Designing a minibinder against Treponema Prp

The target is Prp, a ribosomal processing cysteine protease from Treponema. Its binding site is a largely helical surface, with a hydrophobic middle and charged residues at the edges.

Target sequence: MISVQLARAKDGSLASCRALGHARFAEKGNDIVCSAVTVLLRTTMQALSETEGVFVRLDAPDRGALDFDVSAESAPPESRCALVYAGRFLEAGLASLAREYPHNVELKIQTD

Starting binder sequence: SLVDILVPNFKEFIKNGLSLEAIKKALKEFIEEAKEEYDDEESKKEIVDFAEEVMKRVEEEMKNQ

The two are predicted to dock like this:
């Protein structure tokens, strides 16, 4: 059971993510859904970290952490577009997981 | 299935200009982490197989474009 809070700015840009729930080592037999959440978050973080002018700060990285913040104050317009697309696709992926696995994934969307 | 949820999502990600190579790097790092951190062989295999299948399908579909 993992609760994901995804924050997007008013223009749809991805701003932050907080993932709260059981550690994947605590419920080994059902970790595959948590692994899917982890994969979505980690791939989004990696893609954004390679985007010009976008900085991703990962909280507590030594625990397989899923919490991150995005900073893009100096990002060019094309990087702002990438942030909007990343936010949209991450939300869509997480929403699909929460819909298909409602006992494993809870999603909350916040507009800043 | 989980793969059927993730693969279309990643394809749209890439179609909108986000890096396939970043996705592959993150998947490879996740696979290595799973191999090192899981004690249960059956759970480890399930998780690694899932991530490898996602990576394989994304690569195959992008190669055929």
């Amino acid at each position: 059971m993992i609760s994901v809070q995804l924050a997007r700015a008013k223009d749809g840009s991805l701003a932050s993510c907080r993932a709260l729930g059981h550690a994947r080592f605590a419920e080994k037999g059902n970790d595959i859904v948590c692994s899917a959440v982890t994969v979505l978050l980690r791939t989004t973080m990696q893609a954004l970290s390679e985007t010009e002018g976008v900085f991703v700060r990962l909280d507590a990285p030594d625990r397989g952490a899923l919490d991150f913040d995005v900073s893009a104050e100096s990002a060019p317009p094309e990087s702002r577009c990438a942030l909007v697309y990343a936010g949209r696709f991450l939300e869509a992926g997480l929403a699909s997981l929460a819909r298909e696995y409602p006992h494993n994934v809870e999603l909350k969307i916040q507009t800043d | 299935s989980l793969v059927d949820i993730l693969v279309p999502n990643f394809k749209e990600f890439i179609k909108n200009g986000l890096s396939l190579e970043a996705i592959k790097k993150a998947l490879k790092e996740f696979i290595e982490e799973a191999k090192e951190e899981y004690d249960d062989e059956e759970s480890k295999k399930e998780i690694v197989d899932f991530a490898e299948e996602v990576m394989k399908r994304v690569e195959e579909e992008m190669k055929n474009q």

The binder has 65 residues in three helices. Helix 1 lies against target L40, F89 and L97, helix 2 runs past target Q46, T43 and V39 toward R24, and helix 3 covers target I32. Nothing was tested in the laboratory: all structures and binding effects are model predictions.

Each step changes the parent sequence, meaning the best design so far. Residues belong to the binder unless introduced as the target's.

Problem 1. E12 in helix 1 touches target F89, and F50 in helix 3 covers target I32, S35 and A36. Suppose E12M and F50A are introduced. What happens to binding?

Solution. It probably weakens greatly, so the parent sequence stays. The model cannot place this binder reliably, leaving no contacts to interpret, though losing the large F50 ring is a plausible cause.

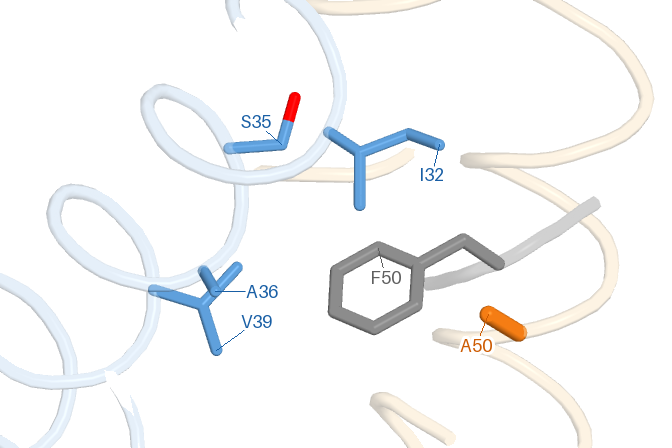
F50A beside target I32, S35, A36 and V39, with the old side chain gray, the new one orange and target residues blue. The close-ups each come from a single predicted structure, whose polar contacts are dashed; the text goes by what most predictions agree on, which may be fewer bonds.

Problem 2. In helix 1, N9 hydrogen-bonds to the target F89 backbone and N16 touches target Y85 and F89. In helix 2, F30 covers target S35, T38 and V39. Would N9Q, N16Y and F30N disrupt binding?

Solution. Yes, predicted binding falls sharply, and the changes are dropped. Q9 shifts to target G93, Y16 keeps only target Y85, and N30 hydrogen-bonds to target S35. That bond may be poor compensation for lost packing.

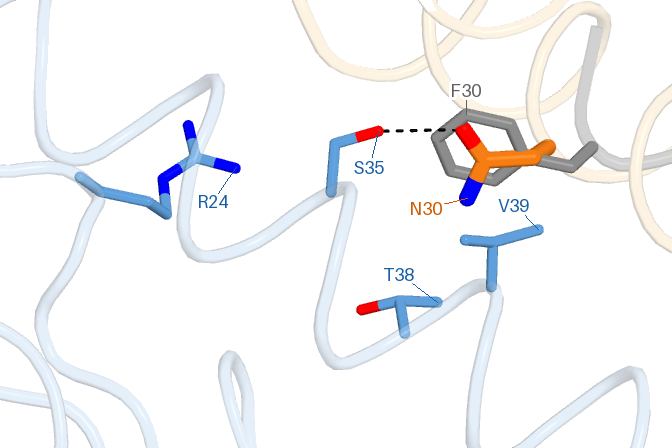
F30N beside target S35, T38 and V39.

Problem 3. I5 in helix 1 touches target L97 and E100, loop residue Y38 has no lasting contact, and E46 in helix 3 meets target I32. Should a variant with I5N, Y38N and E46Y bind worse than the parent sequence?

Solution. Yes, it is expected to, and it is discarded. N5 hydrogen-bonds to target S96 and E100, while Y46 only grazes target I32. Looser packing there may outweigh the new bonds.

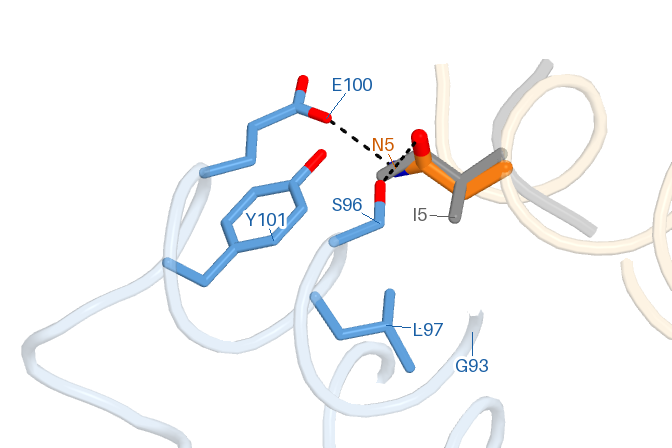
I5N beside target S96, L97 and E100.

Problem 4. A22 in helix 2 meets target Q46 and A47, F30 covers target S35, T38 and V39, and I47 in helix 3 skims target D31, I32 and S35. What happens with A22G, F30H and I47V?

Solution. Binding probably weakens, so the parent sequence stands. H30 hydrogen-bonds to target S35 and V47 rests against target D31 and S35, but G22 makes little contact. Glycine may also loosen the helix.

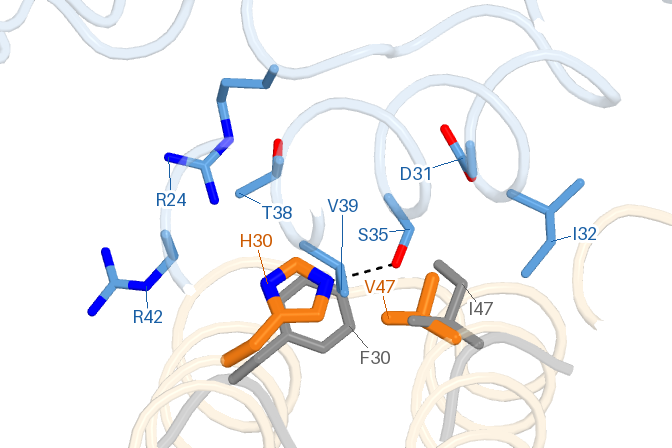
F30H and I47V near target D31, S35, T38 and V39.

Problem 5. In helix 2, L27 touches target V39 and E37 touches target F25. Would L27M and E37D disrupt binding?

Solution. No, predicted binding looks undisturbed, though neither change is kept. M27 still reaches target V39, suggesting that methionine can stand in for leucine. The shorter D37 only brushes target R24 and R63.

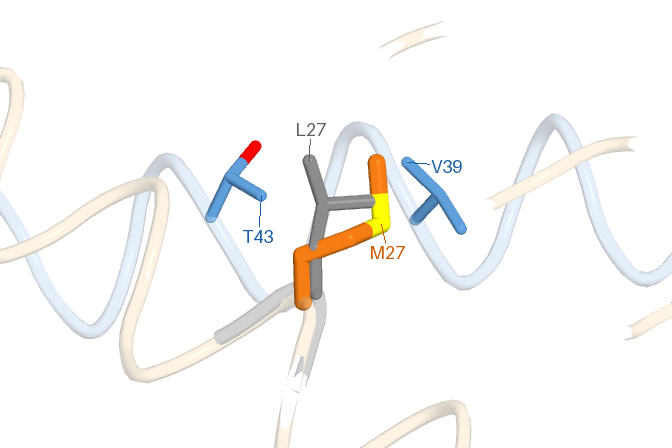
L27M beside target V39 and T43.

Problem 6. N9 and E12 both lie against target F89, with N9 bonded to its backbone. Should the variant with N9H and E12P bind worse?

Solution. No, it is predicted to bind better and becomes the parent sequence. H9 rests on target F89, A92 and G93 and hydrogen-bonds to target S96. P12 has no lasting contact, while loop residue L18 gains target A47. Histidine may suit this spot by combining a flat ring with polar atoms, although its effect cannot be separated from proline's.

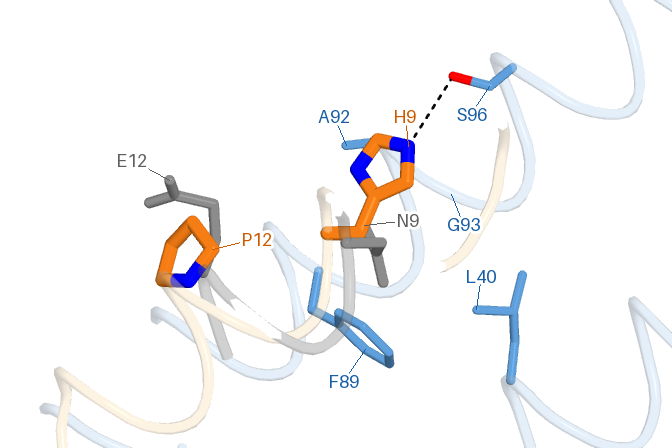
N9H and E12P near target F89, A92, G93 and S96.

Problem 7. F30 covers target F25, S35, T38 and V39, and F50 covers target I32, S35 and A36. Suppose F30Y and F50Y are introduced. How does binding respond?

Solution. It likely weakens, so both phenylalanines stay. The tyrosines retain most of the packing, and both hydrogen-bond to target S35. Removing their hydroxyl groups from water may cost more than these bonds repay.

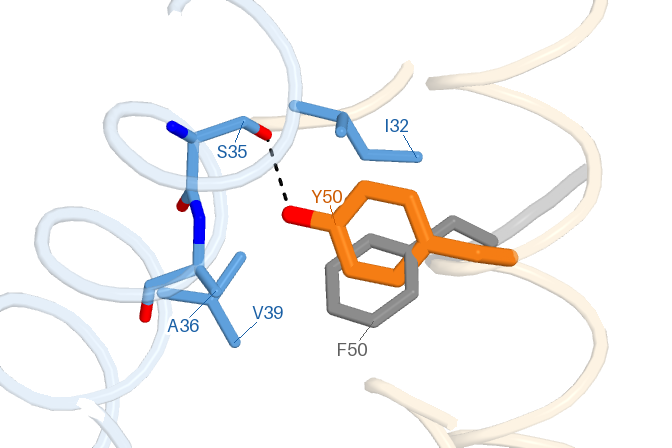
F50Y beside target I32, S35 and A36.

Problem 8. L6 in helix 1 sits among target A36, L40 and L97. H9 touches target F89, A92, G93 and S96. Would L6M and H9L disrupt binding?

Solution. Yes, modelled binding declines, and the pair is dropped. M6 trades target L97 for V39, and L9 retains only target G93. Leucine cannot replace the hydrogen bond to target S96, which may contribute.

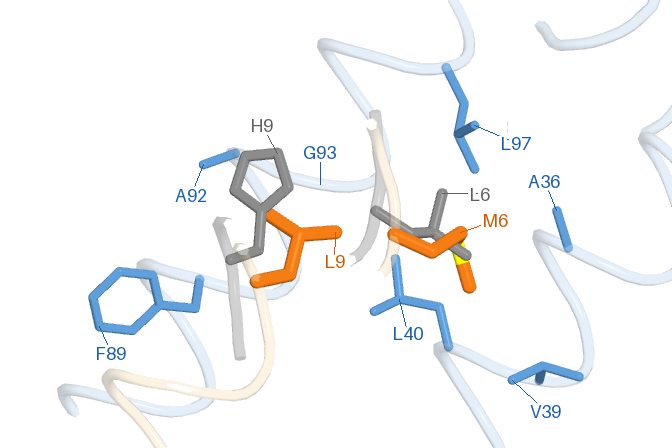
H9L and L6M near target V39, L40, F89 and G93.

Problem 9. I5 touches target S96 and E100. In helix 2, A26 meets target T43 and Q46, and E33 forms salt bridges with target R24 and R42. Should I5L, A26P and E33Y make binding worse?

Solution. Yes, far worse in the model, so none is kept. L5 reaches target L97, P26 adds target R42, and Y33 hydrogen-bonds to the target F25 backbone. The salt bridges vanish, however, and proline may distort helix 2, since I23 and L27 both lose target T43.

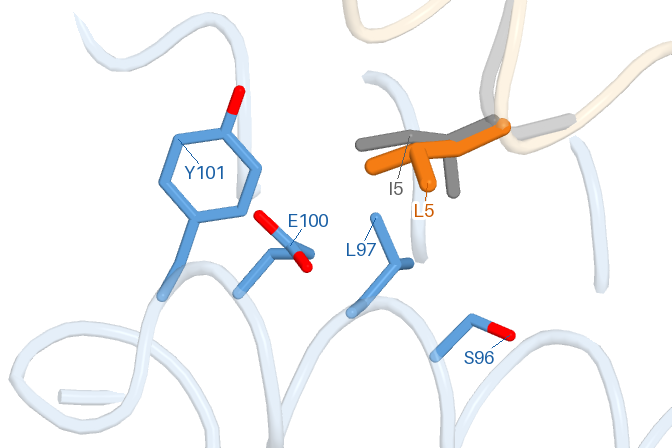
I5L beside target S96, L97 and E100.

Problem 10. L18 touches target A47, A82 and A86, L27 meets target V39 and T43, and F50 covers target I32, S35 and A36. What would L18F, L27Y and F50I do to binding?

Solution. They would probably weaken it, and they are set aside. F18 adds target Y85, but Y27 loses target T43 and I50 scarcely reaches target I32. Isoleucine seems unable to fill the ring's space.

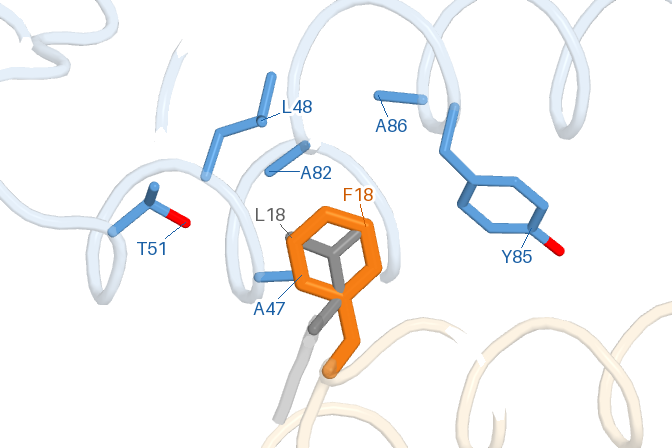
L18F beside target A47, A82, Y85 and A86.

Problem 11. I5 meets target S96 and E100, L18 meets target A47, A82 and A86, and S43 in helix 3 grazes target K28 and N30. Would I5N, L18F and S43Y disrupt binding?

Solution. No, computed binding is about level, and the parent sequence stays. N5 hydrogen-bonds to target S96, F18 touches target A47, L48 and A82, and Y43 bonds to the target backbone from G29 to D31. This hints that I5N and L18F are not the main liabilities in steps 3 and 10.

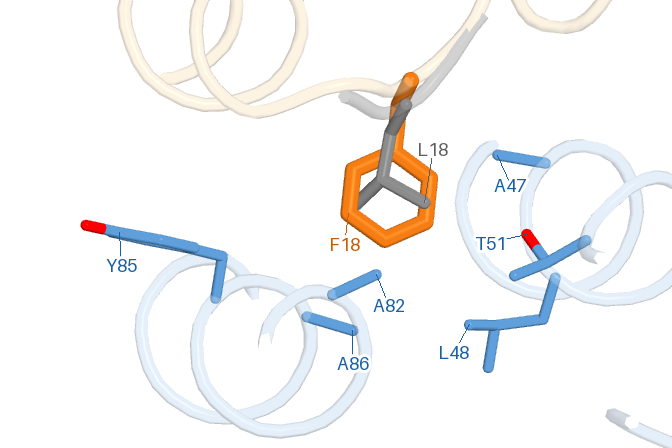
L18F beside target A47, L48 and A82.

Problem 12. F30 covers target F25, S35, T38 and V39, E37 now forms salt bridges with target R24 and R63, and I47 touches target I32. Should a variant with F30L, E37Y and I47Q bind worse?

Solution. No, it is predicted to bind about the same, and it is not adopted. L30 touches target T38, V39 and R42, Y37 rests on target F25, and Q47 hydrogen-bonds to target S35. Leucine may preserve enough nonpolar packing, or gains may offset losses.

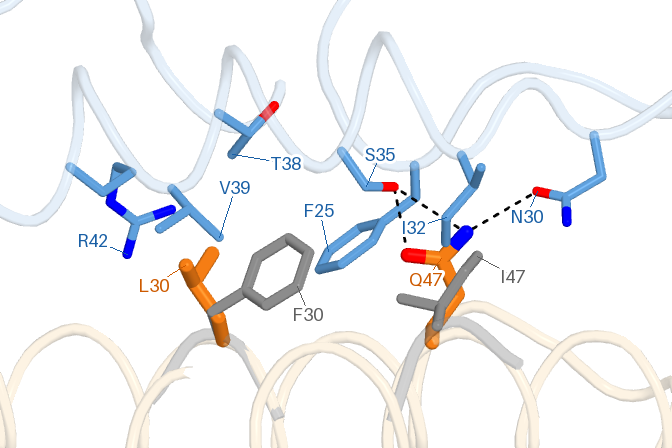
F30L and I47Q near target S35, T38, V39 and R42.

Problem 13. In helix 2, K25 touches target Q46, F30 covers the patch around target V39, and E33 pairs with target R24 and R42. Suppose K25Q, F30Q and E33Y are introduced. What follows?

Solution. Binding likely weakens, and the changes are dropped. Q30 hydrogen-bonds to the target S35 backbone, but Q25 and Y33 make only glancing contacts. Losing both the nonpolar ring and the salt bridges is a plausible explanation.

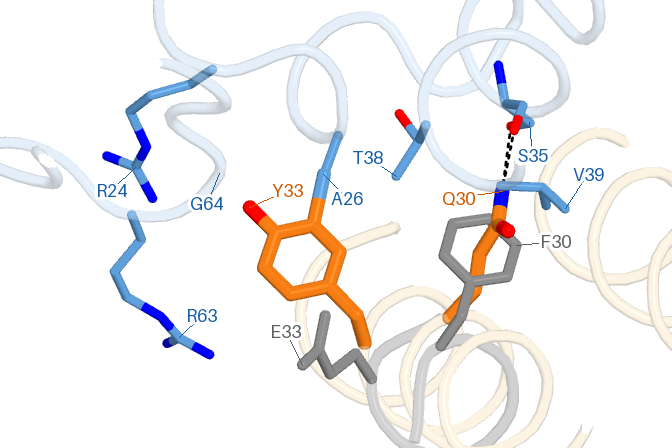
F30Q and E33Y near target R24, S35, V39 and R63.

Problem 14. H9 lies on target F89, A92 and G93 and hydrogen-bonds to target S96, while N16 hydrogen-bonds to target Y85. Would H9I and N16F disrupt binding?

Solution. Yes, severely, according to the model, so the parent sequence stands. I9 touches target L40, F89 and G93, and F16 touches target Y85 and F89. Neither side chain can hydrogen-bond, and their packing apparently fails to compensate.

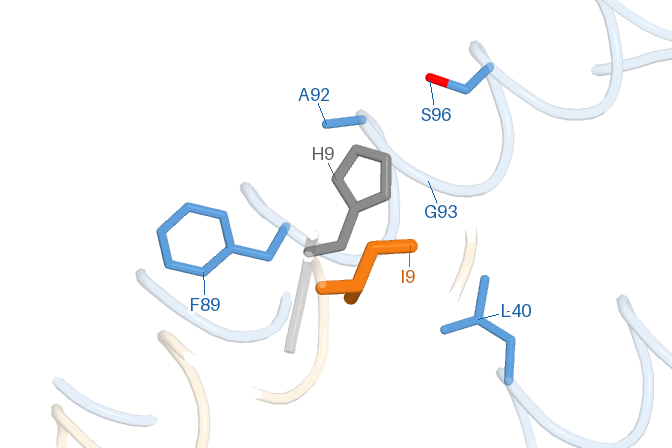
H9I beside target L40, F89, G93 and S96.

Problem 15. H9 spans target F89 and S96, L18 meets target A47, A82 and A86, and R57 in helix 3 has no persistent target partner. Should H9Y, L18M and R57E make binding worse?

Solution. Yes, weaker binding is expected, and none is kept. Y9 turns toward target L40 and L90 and hydrogen-bonds to target T44, M18 trades target A86 for L48, and E57 stays uninvolved. Tyrosine may be too long to sit as histidine does.

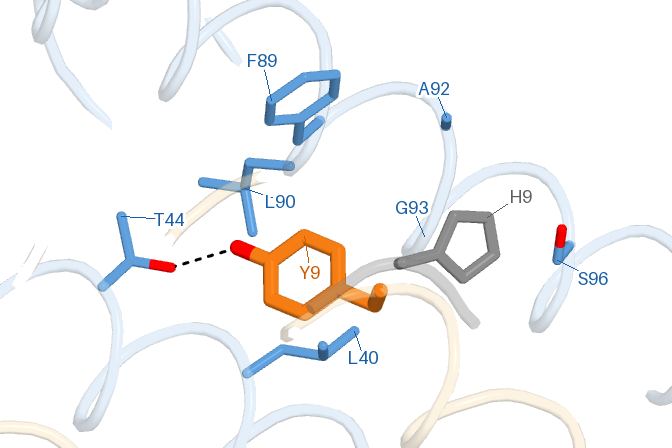
H9Y beside target L40, T44, F89 and L90.

Problem 16. F10 in helix 1 touches target T43 and F89, E46 meets target I32, and F50 covers target I32, S35 and A36. What happens with F10L, E46R and F50M?

Solution. Binding probably weakens greatly, so the variant is discarded. R46 and M50 keep the same partners, whereas L10 loses target F89 and hardly reaches T43. The two rings may supply bulk that the replacements lack.

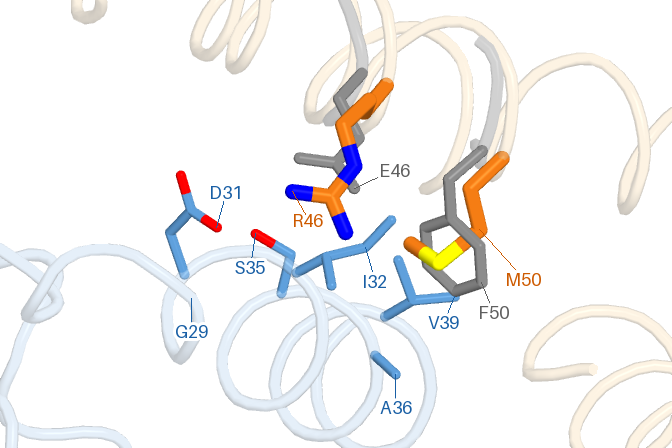
F50M and E46R near target I32, S35 and A36.

Problem 17. I5 touches target S96 and E100, and L6 sits among target A36, L40 and L97. Would I5H and L6K disrupt binding?

Solution. Yes, the predicted loss is large, and both are rejected. No dependable arrangement of the complex emerges. One likely difficulty is putting a charged lysine where leucine faces a hydrophobic surface.

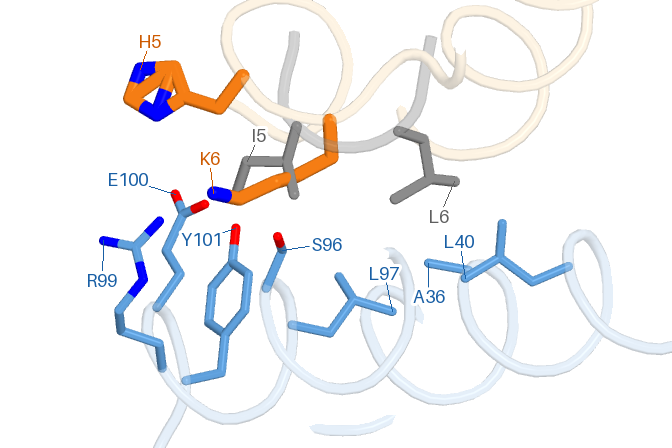
L6K and I5H near target A36, L40, L97 and E100.

Problem 18. F13 in helix 1 touches target A47, Y85, A86 and F89, N16 hydrogen-bonds to target Y85, and I47 meets target I32. Should a variant with F13R, N16G and I47L bind worse?

Solution. Yes, it is predicted to bind far worse and is dropped. L47 keeps target I32, but R13 finds no stable partner and G16 only skims target A82 and Y85. Arginine probably suits this nonpolar patch poorly, and glycine gives up the hydrogen bond.

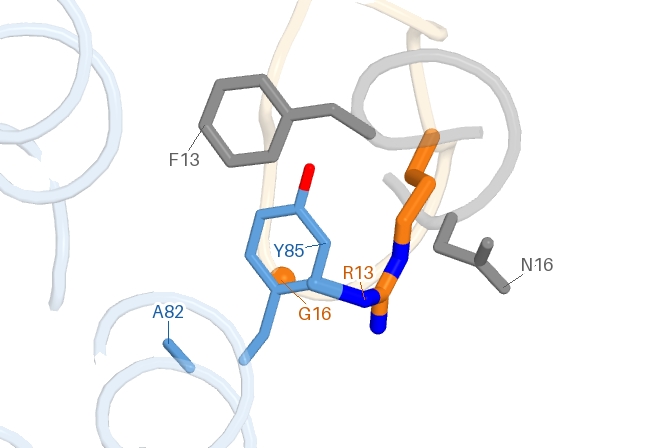
F13R and N16G near target A82 and Y85, with the old binder overlaid on the new pose.

Problem 19. F13 touches target A47, Y85, A86 and F89. E33 pairs with target R24 and R42, and E37 with target R24 and R63. Suppose F13L, E33D and E37Y are introduced. What happens to binding?

Solution. It likely improves, and this variant becomes the parent sequence. L13 keeps target Y85 and F89, and D33 keeps the salt bridge to target R42. Y37 lies against target R24, F25 and R63 and hydrogen-bonds to the F25 backbone. Its ring may suit these flat side chains, but E37Y also appears in step 12 without a net gain, so the credit belongs to the combination.

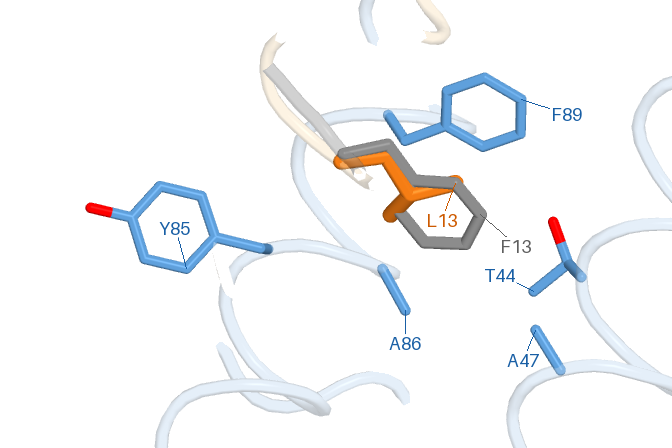
F13L beside target A47, Y85, A86 and F89.

The best design overall carries N9H, E12P, F13L, E33D and E37Y, and is predicted to bind far better than the starting binder.

Final binder sequence: SLVDILVPHFKPLIKNGLSLEAIKKALKEFIEDAKEYYDDEESKKEIVDFAEEVMKRVEEEMKNQ

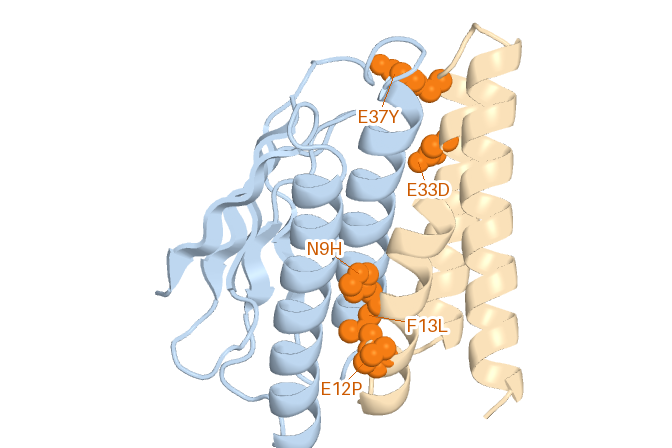
The final complex, with the target pale blue, the binder pale orange and side chains that differ from the start as orange spheres.

What does this target want? Every step combines changes, so preferences at single positions are inferences. The predictions favor a nonpolar core: L6 against target L40 and L97, F10 and L13 against target F89, F30 over target V39, and F50 over target I32 and A36. Leucine appears acceptable at binder positions 13 and 30, whereas every variant replacing F50 fares worse.

Around that core, they favor H9 bonding to target S96 (accompanied by P12), N16 bonding to target Y85, an acid at position 33 facing target R42, and Y37 against target R24, F25 and R63 (accompanied by L13 and D33). They disfavor positive charge at binder positions 6 and 13, polar groups at 30 and 50, and glycine or proline along the contact face of helix 2. An extra hydrogen bond seldom seems worth giving up good packing.